The target is an XRE family transcriptional regulator from Hyphomicrobiales.

Target sequence: MEARKLVGWNVRRLRVAEPYTIEELAEKAGVDGSFLARLERGQVNVGVVILDRLRRALGVRLTELFVEPAPGEKPPRPLPPGRRPRQSKSARR

Starting minibinder: SLEGLSPEEREREEERRRREEEAEELFIRAFIALKRGESRATVERILRRMAEIEPILADISVEDLLPPNISAYLEERLRELRRRRRRQ

A model of the two together, with the target as the first chain:
């Protein structure tokens, strides 16, 4: 898988699992929401500082951004815009 | 965009960008050292230098460089860094 698509796939997977909307993750990571949406689609080439901000916001190690999907695995379905579960918590604190 | 920034604000943004680029070069250098089989201590020294420049990255460790597909990411980053330098 192309590196930008792999990073974007993992960011979306982890964001949806929290869950966060794009706006929520973008605010937490200190990035622009439209930039994050493009990042998740594999349309941007991001530097290590931004990757570190994202993995910190998601509560994971940097390695989680490079996990390969199983053969044939599809990306997670994105959350609808503007909806936030009231109890978005990471259990791994 | 940088339009409308004062000269002082532009200087701070340019310095931040230079710092981030230098730190990313060290990140890439640490990965290359690891793949060439250099010692863990050598890779850790490079990562410590990276963290001195960009402290937000201080939590990055040798283990974060182990995913086998990180090399493709780093090749893209090198091309981006080279492109930015031609603009400076």
């Amino acid at each position: 898988m192309e590196a930008r698509k792999l990073v974007g796939w993992n960011v979306r997977r982890l964001r949806v699992a929290e869950p966060y909307t794009i706006e929520e993750l973008a605010e937490k990571a200190g990035v622009d929401g439209s930039f994050l949406a493009r990042l998740e689609r594999g349309q941007v080439n991001v530097g290590v500082v931004i990757l570190d901000r994202l993995r910190r916001a998601l509560g994971v190690r940097l390695t989680e951004l490079f996990v390969e999907p199983a053969p044939g695995e599809k990306p997670p379905r994105p959350l609808p815009p503007g909806r936030r579960p009231r109890q978005s918590k990471s259990a791994r604190r | 965009s940088l339009e409308g920034l004062s000269p002082e604000e532009r200087e701070r943004e340019e310095e931040r960008r230079r710092r981030e680029e230098e730190a990313e070069e060290l990140f890439i250098r640490a990965f290359i050292a690891l793949k060439r089989g250099e010692s863990r201590a050598t890779v850790e020294r490079i990562l410590r230098r990276m963290a001195e420049i960009e402290p937000i990255l201080a939590d990055i460790s040798v283990e974060d460089l182990l995913p086998p597909n990180i090399s493709a990411y780093l090749e893209e980053r090198l091309r981006e860094l080279r492109r930015r330098r031609r603009r400076q």

Every structure and every change in binding described here is computed, and none is measured in the lab.

What does I56L/S61V/R77Y do to the starting binder?

Prediction: It is expected to hurt badly, so the starting design remains the parent sequence, the one each step builds on. In the parent, I56, S61 and R77 hydrogen-bond to the target's R56, R61 and N45 respectively. The variant cannot be placed reliably on the target, and no single change can be blamed.

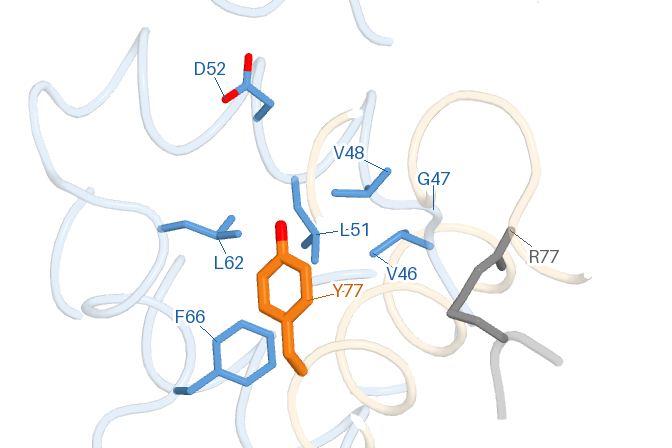
R77Y is overlaid on the parent's pose near target V46, G47 and V48, with the old side chain gray, the new one orange and target residues blue. These views use one predicted model apiece and draw its polar contacts as dashes; the text follows the consensus of the predictions, so the two can differ.

How does E24N fare in the binder's first helix?

Prediction: The variant is a poorer predicted binder. Asparagine keeps glutamate's hydrogen bond to the backbone of target V48 and its contact with G47, but no longer rests against V48, perhaps because it is shorter. Contacts shift elsewhere too: binder F27 and F31 reach target F66, while binder D59 loses its salt bridge to R55.

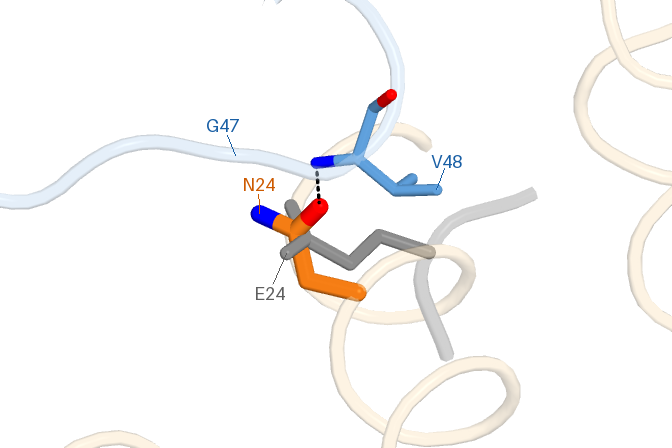
E24N is shown beside target G47 and V48.

What about E24K/F27I/S61V?

Prediction: These changes are predicted to diminish binding sharply, and no dependable complex emerges. The parent's E24 lies against target G47 and V48, and its F27 against V48 and L62. Reversing a charge and removing an aromatic ring could both disturb this patch, but S61V, which removes the hydroxyl near target R61, may also contribute.

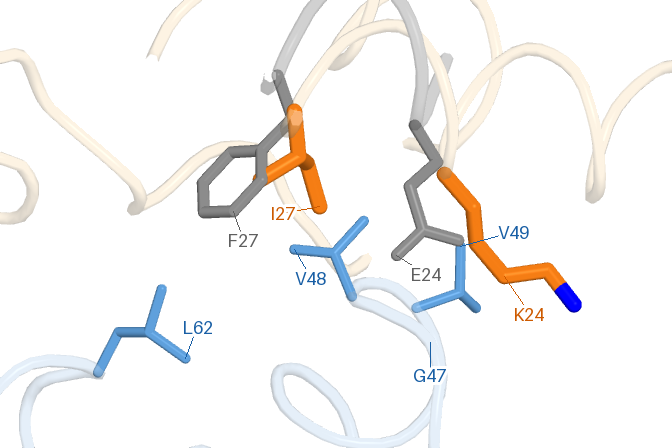
E24K and F27I are overlaid on the parent's pose by target G47, V48, V49 and L62.

Where does F27N/E76Q/R77E lead?

Prediction: The predicted effect is strongly negative, and the binding mode is uncertain. A polar residue replaces the ring facing target V48 and L62. In the fourth helix, the binder also gives up the charge that pairs with target R4 and the arginine lying along N45, V46 and G47. Any of these losses could matter.

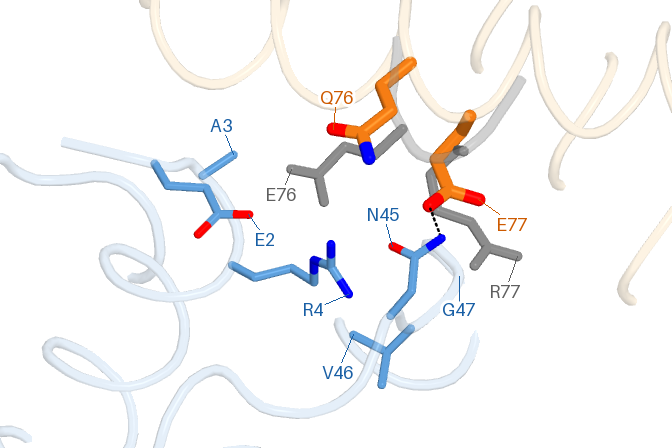
R77E and E76Q are shown with target R4, N45, V46 and G47.

What happens with S61V/N69Y/E76R?

Prediction: This variant is predicted to bind more weakly. Valine loses serine's hydrogen bond to target R61. Tyrosine retains the contacts of N69 with target L6 and E68, but not those with F66. At binder position 76, a salt bridge to target R4 becomes a probably repulsive meeting of positive charges.

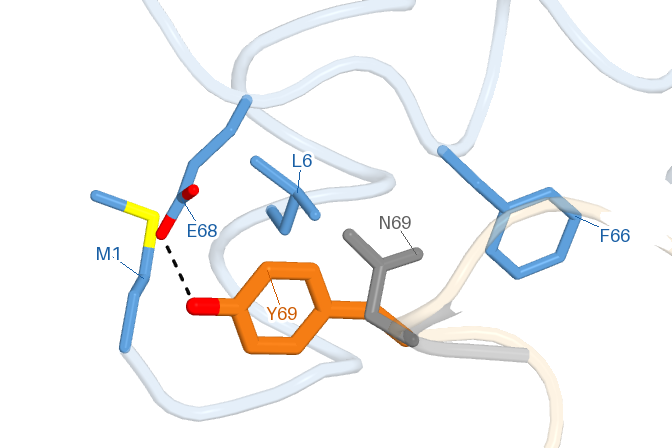
N69Y is shown among target L6, F66 and E68.

How does the aromatic set E24F/F27Y/N69F do?

Prediction: It is expected to hurt greatly, leaving no trustworthy docked structure. The phenylalanines cannot make the side-chain hydrogen bonds available to E24 and N69, and tyrosine adds a hydroxyl where F27 meets the nonpolar target residues V48 and L62. Crowding is plausible, though the cause is unresolved.

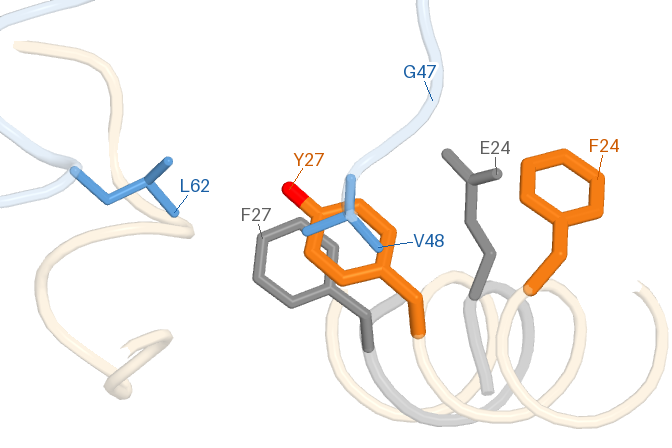
E24F and F27Y are overlaid on the parent's pose near target G47, V48 and L62.

And P67R/N69I/Y73K?

Prediction: The result is a far poorer predicted binder, with no credible placement. In the parent, P67, N69 and Y73 all touch target F66. Y73 also contacts L51 and hydrogen-bonds to the backbone of V46 and V48. Lysine seems ill suited to that double role, although its effect is not isolated.

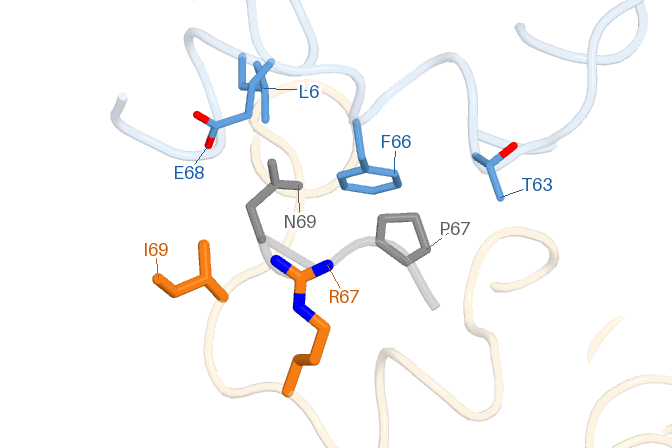
N69I and P67R are overlaid on the parent's pose beside target L6, T63, F66 and E68.

What comes of the charge reversal E20K?

Prediction: It is predicted to diminish binding. Glutamate, in the binder's first helix, leans on target V49, whereas lysine finds no lasting partner. The nearby target R53 may also make a positive charge unwelcome.

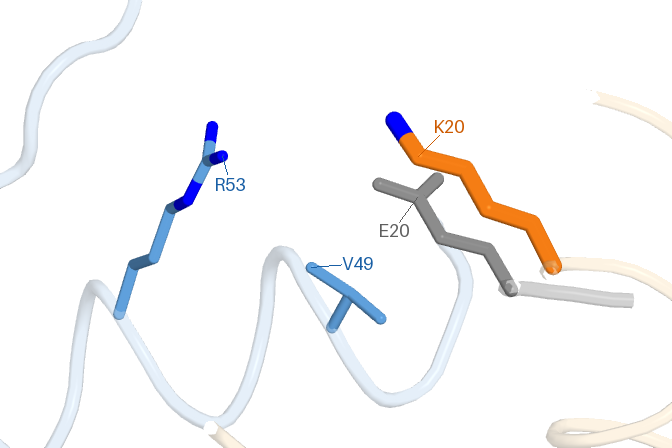
E20K is shown with target V49 and R53.

What does R77Q do?

Prediction: The predicted effect is negative. Arginine hydrogen-bonds to the backbone of target N45 and lies along V46 and G47. Glutamine still bonds to N45 but loses the rest, suggesting that arginine's reach matters. A new contact between binder I60 and target L62 does not make up the difference.

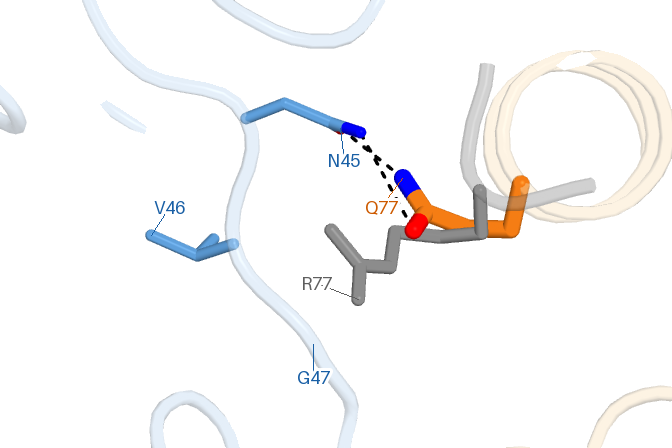
R77Q is shown next to target N45, V46 and G47.

How does F27T/Y73H/E80D turn out?

Prediction: It is predicted to bind much more weakly, and its position on the target is unresolved. The parent's F27 covers target V48 and L62, and its Y73 covers L51 and F66, while E80 only grazes N45. Shrinking the aromatic residues is the likelier cause, but the step does not separate the changes.

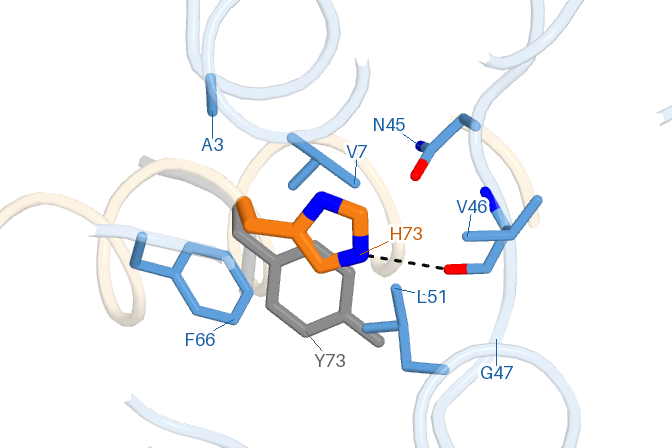
Y73H is shown amid target V46, G47, L51 and F66.

What is the effect of E54Y/E63D/E76K?

Prediction: The combination is expected to hurt. Tyrosine turns a glancing contact with target V49 into a fuller one, and binder position 63 stays peripheral. Lysine gains a salt bridge to target E2, but puts a like charge beside R4, glutamate's former partner. That trade may be unfavorable, and binder E24 also slips off target V48.

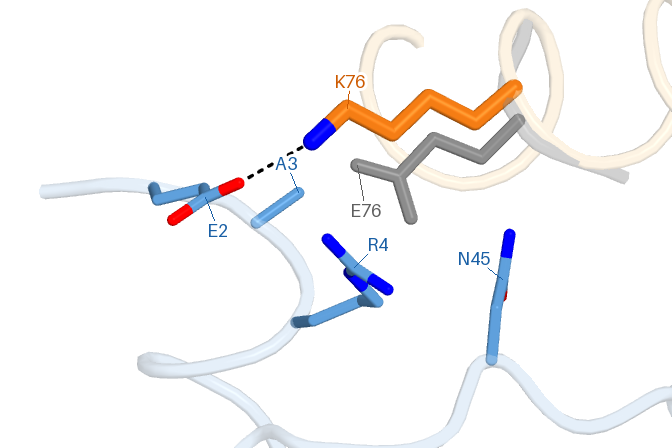
E76K is shown with target E2, A3, R4 and N45.

What happens when N69G removes a side chain from the fourth helix?

Prediction: It is predicted to boost binding, and this variant becomes the parent sequence. Asparagine contacts target L6, F66 and E68, hydrogen-bonding to E68 and the F66 backbone, while glycine only brushes them. The contacts do not explain the gain. Glycine may relieve crowding or avoid the cost of burying a polar group.

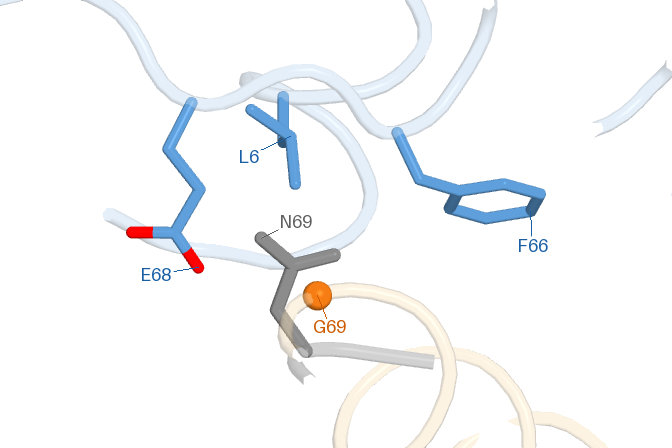
N69G is shown facing target L6, F66 and E68.

How does D59L fare in this parent?

Prediction: The variant is a much poorer predicted binder. D59, in a binder loop, now forms salt bridges with target R55 and R56 and a backbone hydrogen bond to R61. Leucine keeps none of these and merely skims R55 and R56, suggesting that this basic patch needs an opposing charge.

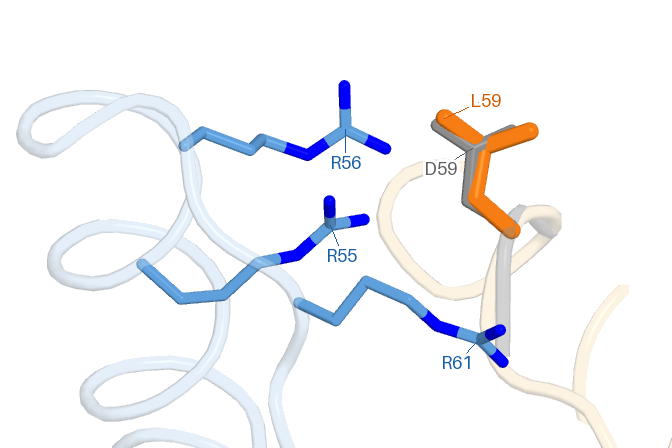
D59L is shown near target R55, R56 and R61.

What about R77H?

Prediction: It is expected to hurt substantially. Histidine touches and hydrogen-bonds to target N45 but, like glutamine, loses arginine's contacts with V46 and G47, again pointing to length. Binder E76 also loses touch with N45, while Y73 picks up target A3 and V7.

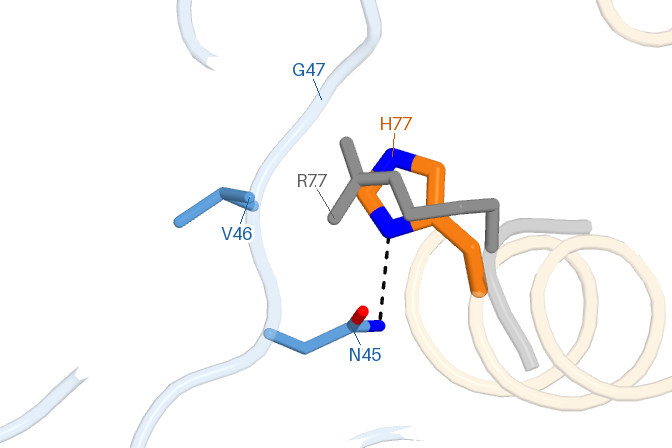
R77H is shown beside target N45, V46 and G47.

What does S61D do in the binder's loop?

Prediction: Predicted binding is essentially unchanged, and the parent stays. Serine has only marginal contact with target R61 in this parent, and aspartate forms a salt bridge with it. The cost of shedding water may cancel the attraction.

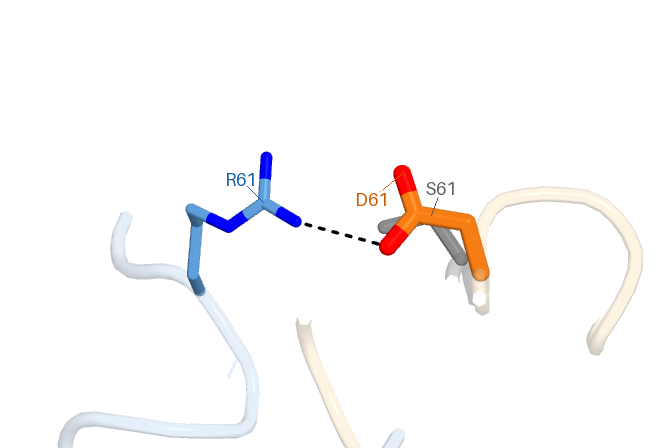
S61D is shown with target R61.

How does E20L/D59N/E76Q play out?

Prediction: These changes are predicted to diminish binding severely. Leucine preserves the contact with target V49. Asparagine replaces the salt bridges to R55 and R56 with a hydrogen bond to R55, and glutamine touches target A3, R4 and N45 without the salt bridge to R4. Given D59L, the lost charge at binder position 59 is a likely contributor.

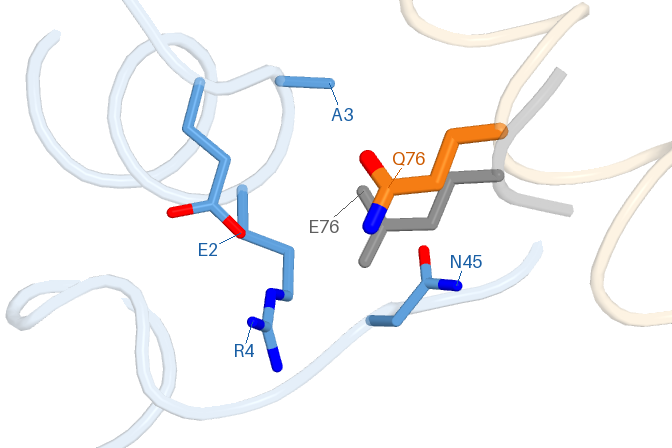
E76Q is shown among target E2, A3, R4 and N45.

What follows from D59Y?

Prediction: The predicted effect is large and negative. Tyrosine rests against target R56, but aspartate's salt bridges and its backbone hydrogen bond to R61 disappear. The aliphatic, amide and aromatic replacements tried here all lack a negative charge, the simplest explanation for their shared outcome.

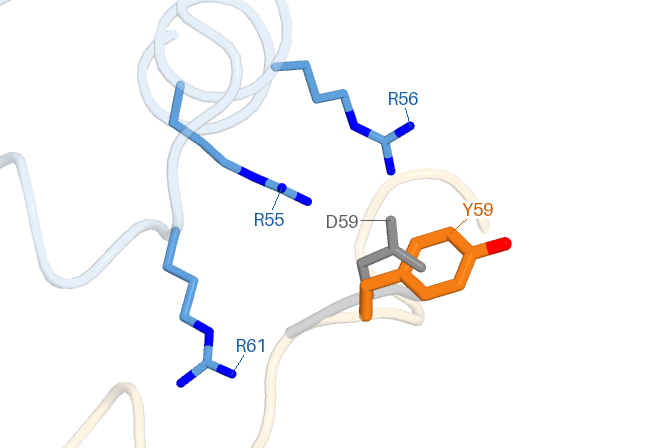
D59Y is shown by target R55, R56 and R61.

What does F31Y/I56D/L74M bring?

Prediction: This variant is predicted to bind more tightly and becomes the parent sequence. Binder positions 31 and 74 make no sustained target contact before or after. Aspartate at loop position 56 keeps the backbone hydrogen bond to target R56 but loses isoleucine's packing, and binder A72 newly meets target A3. Extra negative charge near the target's arginines may help, though no change can be credited alone.

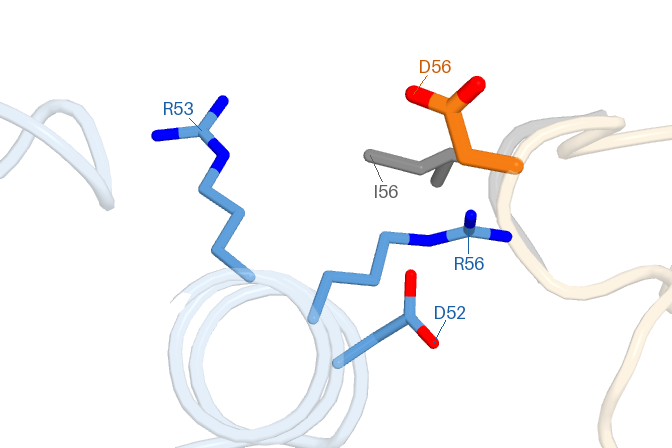
I56D is shown near target D52, R53 and R56.

The best design overall carries N69G and F31Y/I56D/L74M. It is a far better predicted binder than the start, with a confidently modelled interface.

Final sequence: SLEGLSPEEREREEERRRREEEAEELFIRAYIALKRGESRATVERILRRMAEIEPDLADISVEDLLPPGISAYMEERLRELRRRRRRQ

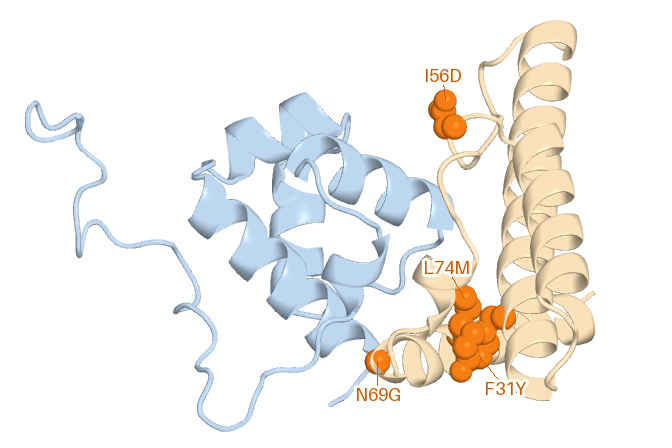
The final complex has the target in pale blue, the binder in pale orange and the side chains that differ from the start as orange spheres.

The predictions favor a binder that covers the target's nonpolar surface and offers acids to its arginines. Binder F27, L57, I60, I70 and Y73 cover target V48, V49, L51, L62 and F66, with Y73 also bonding to the target backbone. Keeping the aromatics at 27 and 73 looks prudent, though they are only ever changed alongside other residues.

The clearest preferences are for aspartate at binder position 59, facing target R55 and R56, and a long arginine at 77, along N45 and V46. Glutamate is favored over lysine at 20 and over asparagine at 24, and glycine over asparagine at 69. Binder D64 and E76 pair with target R61 and R4, while a further acid at 61 brings no predicted gain.

The changes to avoid are neutralizing binder position 59, shortening 77 and, more tentatively, placing positive charge beside the target's arginines or bulk at 69.